# Reshaping a minibinder against a hemerythrin-like protein

The target was a hemerythrin-like domain-containing protein from Dothideomycetes.

Target sequence: MALAHNGMIRGLNSIYLQAPHIPHNDTSTQRDFLMYCECWCESMHHHHDAEEAEFFPSLEKIAAQPGLMAQNVEQHRAFTPGFEKFHEYVKSCDVKDFDGPKIQALVHDFAPPLTKHLQDEIETLKALEKYDSKEVKSAYKRHGEALDGYG

Starting binder sequence: MTKEEKKELRAFMKEAKAFVKAKGVFDVDDDGDEDDEEDLLYFLLQAVLRKGYSIKRFKKAFRRLFKIAKKRQ

A model of the two together, with the target as the first chain:
């Protein structure tokens, strides 16, 4: 869990900080940057889809508390509209229309609710330490394997 | 992904670990793992492998972007 959060945040920061420095006259670098952003967006989608489909329900079952993770799901909804706008821009952006400051603004629109979600999720997961740690570790392992997707 | 591609990605991960150092604008208060430099690469590589994006292009993009970040630090 913490590994994915570090990767998400480092990727977010790298996109935010570097977007305005991508040269406007270097189409090769612009295409590479857009592909980098696409990779980040796809991993974000896969991670949060797996959470809602499998990981969060497993944790609620272990804790015997339906709805334990409902706030985390609502936080996904808080950042998703802005995230989807960013994803659509990088998927559809022709390099002749590349706009680093616009990418930065799109990221800024969803980054605050995303970072709050990641922080709150960690606190919720820490609270699960009072339950059977073997079952919790097993759920983490299954979630990690689902995210791996290597076959 | 072939055995050859897996070997190539492991070699690239070792090389890339030396490049990654970024101070964030968006930070989360949590315990970082021992291999924080690898976390970003692993996260991105899941998409490359799952969706079949060009591994060669991804490696080029990663190197280019982290050269830029390194200069800014």
């Amino acid at each position: 869990m913490a590994l994915a959060h570090n990767g998400m945040i480092r990727g977010l920061n790298s996109i935010y900080l570097q977007a305005p420095h991508i040269p406007h006259n270097d189409t090769s670098t612009q295409r590479d940057f857009l592909m980098y952003c696409e990779c980040w967006c796809e991993s974000m989608h896969h991670h949060h889809d797996a959470e809602e489909a499998e990981f969060f329900p497993s944790l609620e079952k272990i804790a015997a508390q339906p709805g334990l993770m409902a706030q985390n799901v609502e936080q996904h909804r808080a950042f998703t509209p802005g995230f989807e706008k960013f994803h659509e821009y990088v998927k559809s952006c022709d390099v002749k229309d590349f706009d680093g400051p616009k990418i930065q603004a799109l990221v800024h629109d969803f980054a605050p609710p995303l970072t709050k979600h990641l922080q709150d999720e960690i606190e919720t997961l820490k609270a699960l330490e009072k339950y059977d740690s073997k079952e919790v570790k097993s759920a983490y392992k299954r979630h990690g394997e689902a995210l791996d997707g290597y076959g | 992904m072939t055995k050859e591609e897996k070997k190539e990605l492991r070699a690239f991960m070792k090389e890339a670990k030396a490049f990654v150092k970024a101070k964030g604008v968006f930070d989360v208060d949590d315990d970082g793992d021992e291999d924080d430099e690898e976390d970003l690469l692993y996260f991105l590589l899941q998409a490359v492998l799952r969706k079949g994006y060009s591994i060669k292009r991804f490696k080029k993009a990663f190197r280019r972007l982290f050269k830029i970040a390194k200069k800014r630090q």

Every structure and outcome here was predicted by computer, and none was measured in an assay.

## Round 1: G24A, A47F

According to the prediction, the G24A/A47F variant bound worse than the starting design, the first incumbent. Binder A47, in helix 3, had rested against target C39 and E42, while loop residue G24 only grazed target N13. The variant could not be placed reliably. Phenylalanine may have been too large for alanine's space, although losing a flexible glycine could also have mattered.

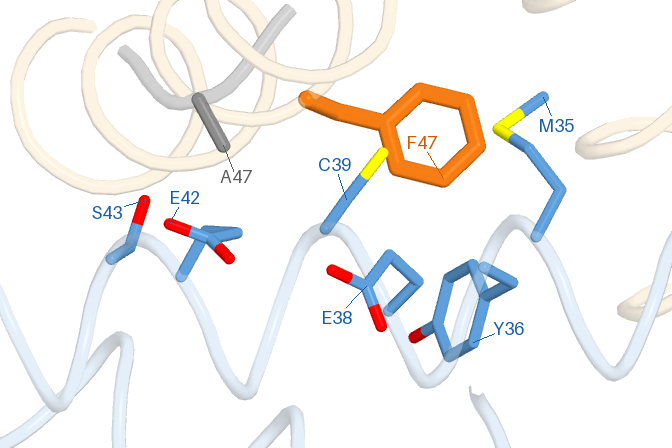
A47F, laid onto the earlier pose near target C39, E42 and S43, with the old side chain gray, the new one orange and target residues blue. Here and below, any dashes link polar atoms that lie close in one sampled model; the description keeps to bonds found in a majority of the models.

## Round 2: F26Y, A69F

With F26Y and A69F, predicted binding held about steady, and the incumbent stayed. In the binder's loop, tyrosine preserved phenylalanine's packing against target L12, Y16, A111 and T115 and added a hydrogen bond to H108. Binder F69 reached target S14, Q18, F33 and Y36. Extra contacts thus brought no clear benefit.

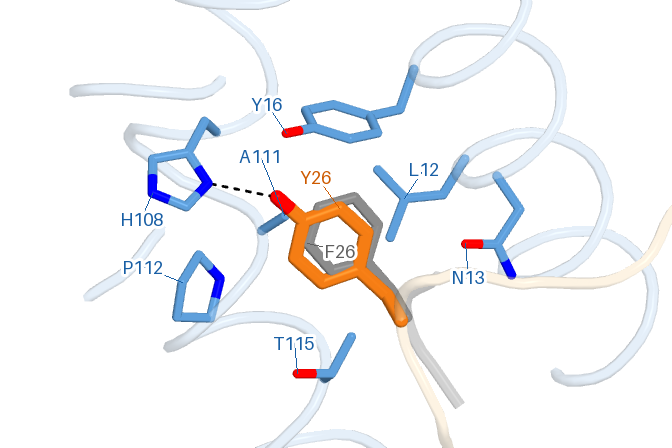
F26Y among target L12, Y16, H108, A111 and T115.

## Round 3: D29N, A47R, F66L, R72Q

Together, D29N, A47R, F66L and R72Q sharply reduced predicted binding, leaving no dependable pose. Binder D29 and F66 had made little or no contact, and R72 had leaned on target H21. Enlarging binder A47 again accompanied a loss, suggesting limited room there, though neither round isolated it.

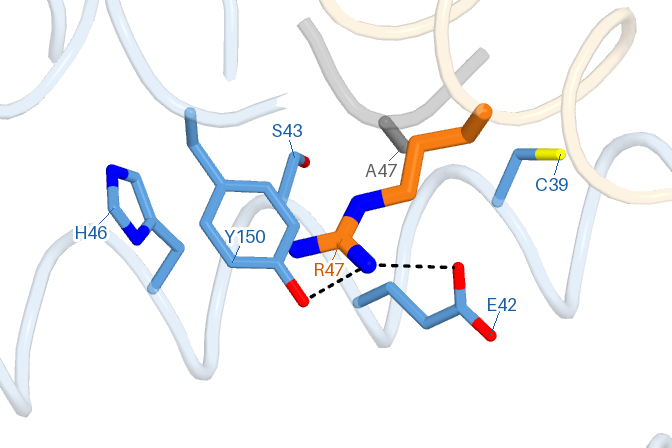
A47R beside target C39, E42, S43 and H46.

## Round 4: A22Y, D27P, E37L, F43R

The variant carrying A22Y, D27P, E37L and F43R was predicted to bind better and became the incumbent. Where alanine had scarcely reached the target, binder Y22 lay across target N13, S14 and L17 and hydrogen-bonded to Q18, as suits a ring tipped with a hydroxyl. Binder L37 met target R10, while P27 made only light contact.

F43R gave up aromatic packing against target G7, M8, W40 and M44. Gains elsewhere may have outweighed that loss, but no single replacement could be credited.

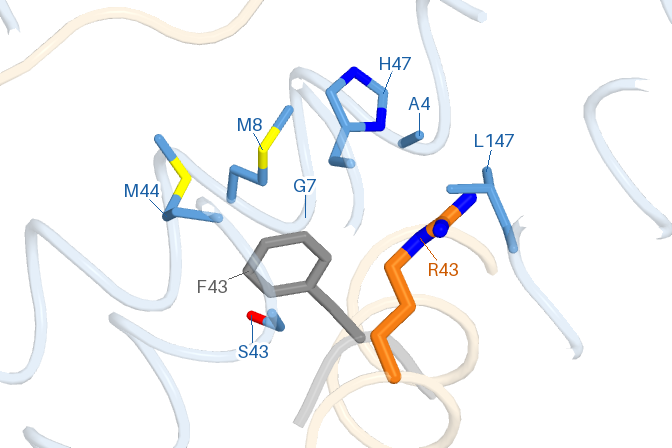
F43R near target G7, M8, S43, M44 and L147.

## Round 5: F26H, V28D, Y42D, F66Y

For F26H, V28D, Y42D and F66Y, the computed verdict was weaker binding. Binder F26 had nestled among target L12, Y16, V107 and A111, and binder V28 against target N6, I9 and R10. Both lost that packing as the binder shifted, probably because polar side chains suited this largely hydrophobic patch poorly. Binder positions 42 and 66 also parted from target D148 and S14, respectively.

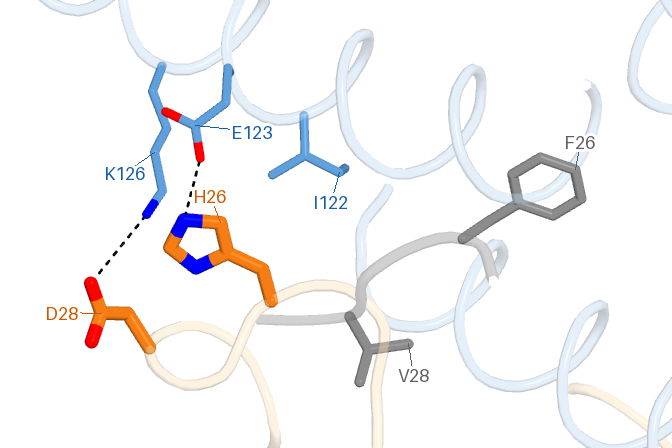
F26H and V28D, with the old binder laid onto the new pose, near target I122, E123 and K126.

## Round 6: D31E, G32F, L40F, I68E

In this binder, D31E, G32F, L40F and I68E boosted predicted binding, and all were carried forward. In helix 3, leucine had touched target G7 and G11; phenylalanine covered A4, G7, M8 and W40. A broad ring plausibly fitted over the small alanine and glycine, reclaiming part of the surface vacated by binder F43. The other replacements made little or no contact, so L40F was the likeliest contributor, though untested alone.

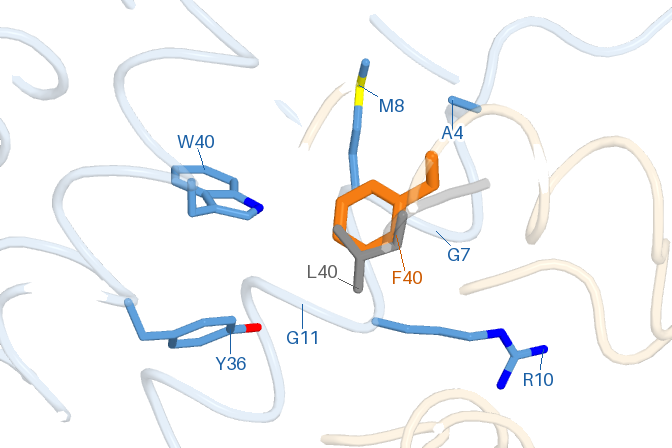
L40F beside target A4, G7, M8 and W40.

## Round 7: P27H, D35V, Y42K, R43I

The P27H/D35V/Y42K/R43I variant was predicted to bind worse than the incumbent. By now binder R43 formed a salt bridge with target D148 and a hydrogen bond to the G144 backbone. Isoleucine still touched target L147 but could supply neither bond, and binder K42 met target D148 without bridging to it. Binder H27 also lost proline's backbone bond to target Q119, while V35 remained peripheral. The missing polar links may explain the decline.

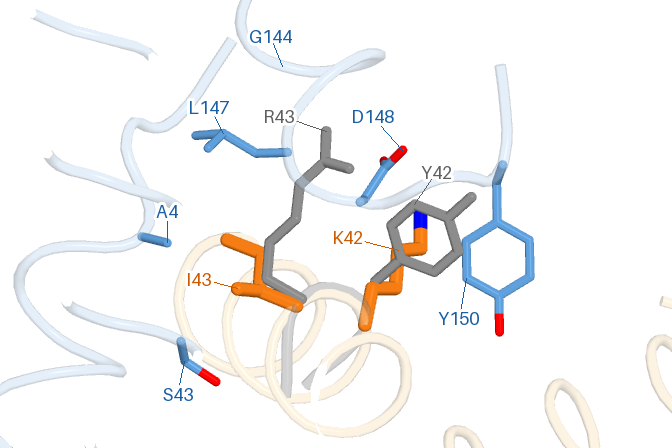
R43I and Y42K near target G144, L147, D148 and Y150.

## Round 8: K23H, D30T, F40D, Y53S

With K23H, D30T, F40D and Y53S, modelled binding worsened greatly, and no reliable arrangement emerged. Binder F40 had covered target M8 and W40, where burying aspartate's charge would probably be costly. Serine was likely too short to replace binder Y53 against target M35, E38 and C39. Binder K23 had offered a backbone bond to target N13, and D30 no lasting contact.

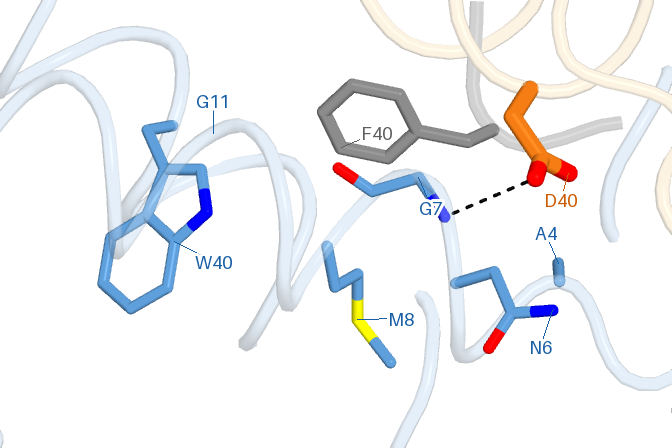
F40D beside target A4, G7, M8 and W40.

## Round 9: F26Y, V28I, L44I, F62L

The replacements F26Y, V28I, L44I and F62L reduced predicted binding. Binder Y26 again bonded to target H108, while binder I28, I44 and L62 still touched target I9, C39 and Y36, respectively. These contacts did not explain the result. Elsewhere, binder D36 lost hydrogen bonds to the backbone of target A4 and H5, so small changes of shape may have acted at a distance.

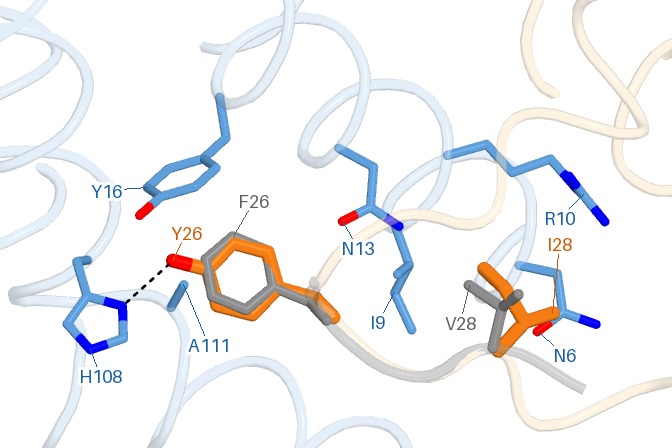
F26Y and V28I near target N6, I9, Y16 and H108.

## Round 10: K23E, F40M, Y53E, R72L

According to the prediction, the K23E/F40M/Y53E/R72L variant bound worse than the incumbent. Binder M40 lay against target G7, R10 and G11, leaving A4, M8 and W40, which suggested that shape mattered as well as hydrophobicity. Binder E53 lost tyrosine's hold on target E38 and C39, perhaps through repulsion between the glutamates. Binder E23 lost the bond to target N13, while L72 stayed against target H21.

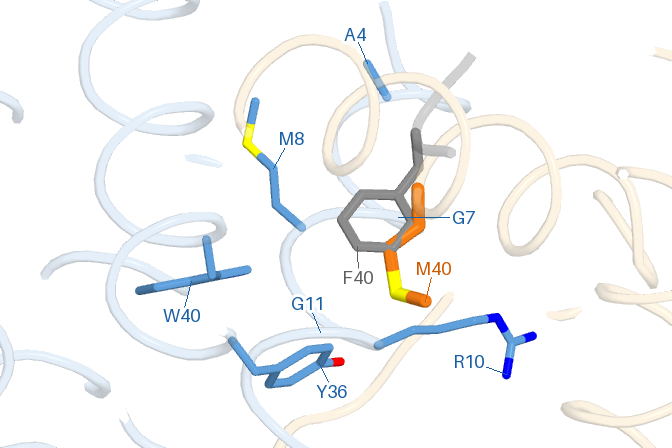
F40M among target G7, M8, R10, G11 and W40.

## Round 11: E31N, L44N, Y53V, R72K

For E31N, L44N, Y53V and R72K, the computed verdict was far weaker binding, with no trustworthy pose to inspect. Binder L44 and Y53 had both packed against target C39, so making one polar and shortening the other may have dismantled a shared patch. Binder R72 had bonded to the backbone of target H21, whereas E31 had been marginal.

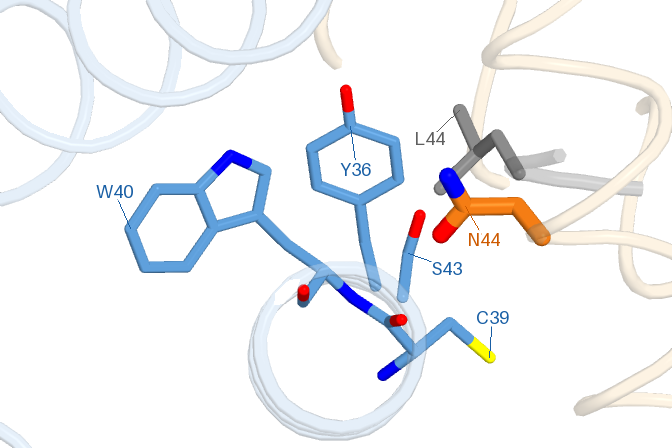
L44N near target Y36, C39, W40 and S43.

## Round 12: D30L, Q46Y, F58V, L65N

Combining D30L, Q46Y, F58V and L65N greatly reduced predicted binding. In binder helix 4, V58 retained target M35 but no longer reached Y36 or C39. Binder N65 bonded to target Q18 yet placed a polar amide against aromatic F33 and Y36. Binder L30 and Y46 found new contacts, though the latter gave up glutamine's bond to target D148. Poorer hydrophobic packing along helix 4 plausibly outweighed the additions.

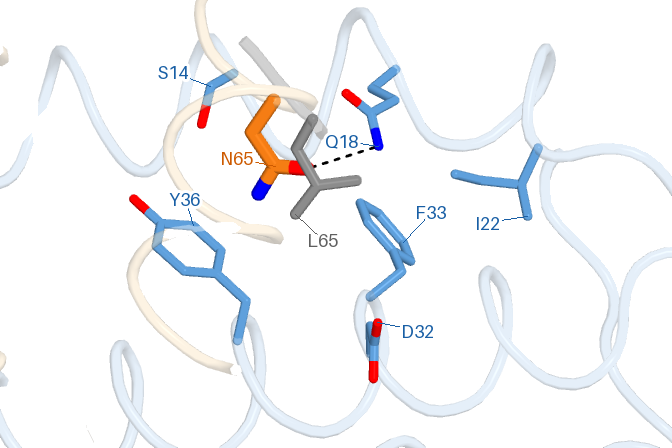
L65N beside target Q18, F33 and Y36.

## Round 13: D36N, L44W, Y53R, F58M

The D36N/L44W/Y53R/F58M variant was predicted to bind far worse than the incumbent. Binder D36 had hydrogen-bonded to the backbone of target A4 through G7, at the start of a helix, where exposed amide groups favor a negative charge. Neutral asparagine bonded to L3 and G7 instead. Bulky binder W44 gained contacts with target G11, Y36 and W40, but the pose moved, and binder R53 and M58 both lost target C39.

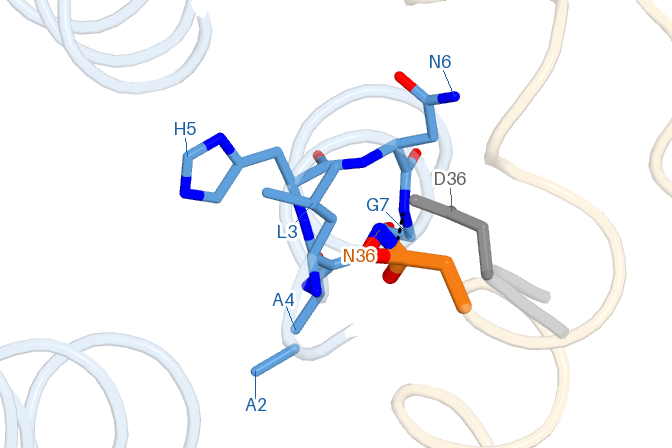
D36N beside target L3, A4, H5, N6 and G7.

## Round 14: K23T, A69G

With K23T and A69G, predicted binding improved, giving a new incumbent. Both loop positions lost direct contact: T23 lacked the backbone bond to target N13, and G69 no longer touched target Q18. Meanwhile, binder Y22 and the L65 backbone gained hydrogen bonds to that glutamine. Removing alanine's methyl group may have let them settle around it, but the contacts offered no firm explanation.

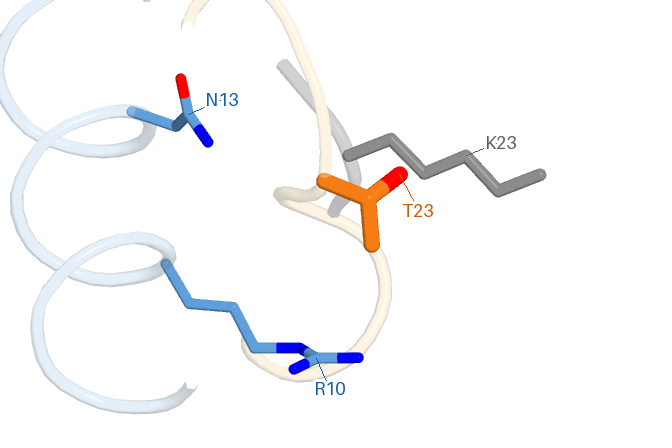
K23T near target R10 and N13.

## Round 15: D36K, F40I, K51R, L65A

In this binder, D36K, F40I, K51R and L65A lowered modelled binding and altered the pose. Binder K36 abandoned the start of the target helix, consistent with a preference for negative charge there. Binder I40 lost target M8 and W40, and A65 lost target F33. Binder R51 added a salt bridge to target E42 alongside that to E38, apparently too little to compensate.

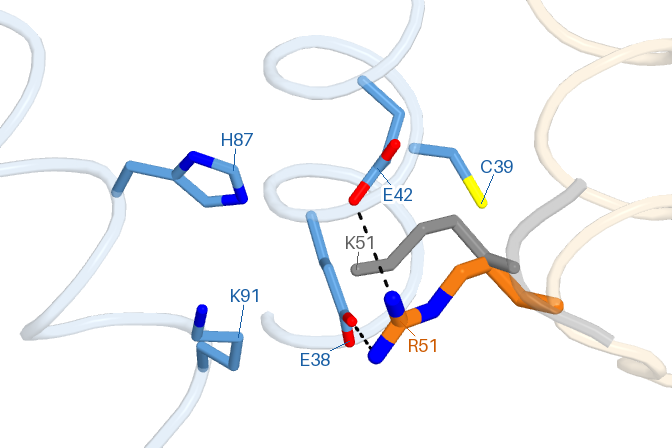
K51R beside target E38 and E42.

## Round 16: Y22A, T23K, Y53F, A61T

The Y22A/T23K/Y53F/A61T variant was predicted to bind far worse than the incumbent. Binder A22 lost the ring's packing along target N13, S14 and L17 and the bond to Q18. Binder F53, lacking a hydroxyl, no longer bonded to target E38. The restored K23 made no stable contact, and T61 moved from target D32 to Y36. Losing the tyrosines seemed the likeliest cause.

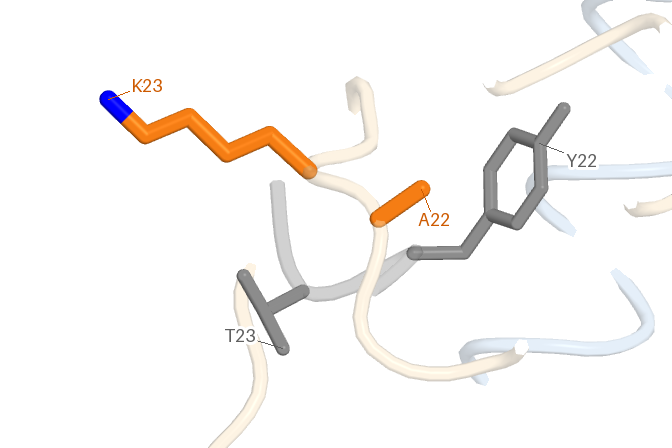
Y22A and T23K, with the old binder laid onto the new pose and no target residue close enough to draw.

## What this target wants from a binder

The best design came from round 14 and included the replacements from rounds 4 and 6. It was predicted to bind far better than the start, with a confidently modelled interface.

Final binder sequence: MTKEEKKELRAFMKEAKAFVKYTGVFPVDDEFDEDDLEDFLYRLLQAVLRKGYSIKRFKKAFRRLFKEGKKRQ

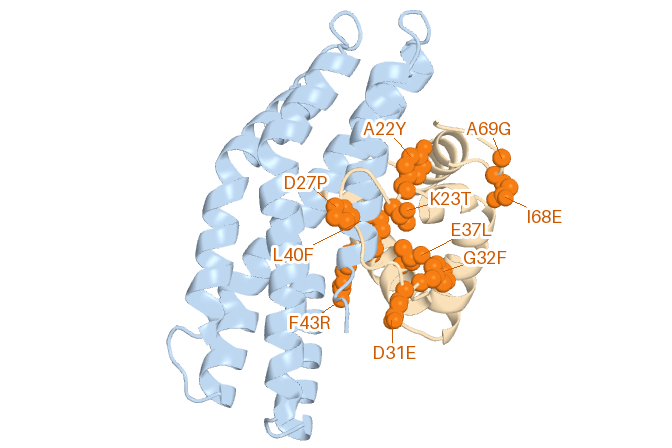
The final complex, with the target pale blue, the binder pale orange and side chains that differ from the start as orange spheres.

The predictions favored aromatic binder residues on separate patches: Y22 along target N13 to Q18, F26 against target L12 and Y16, F40 over target G7, M8 and W40, and Y53 at target E38 and C39. They also favored hydrophobic binder V28 against target I9, and L44, F58 and L65 along the target helix bearing F33, Y36 and C39. The preferred charges were an aspartate at binder position 36, capping the target's first helix, and an arginine at 43, facing target D148.

The predictions disfavored designs with bulk at binder position 47, polar groups at the hydrophobic positions, or loss of D36, F40 or either contacting tyrosine. Because replacements always came in groups, these preferences remained inferences, and added contacts alone were a poor guide to predicted binding.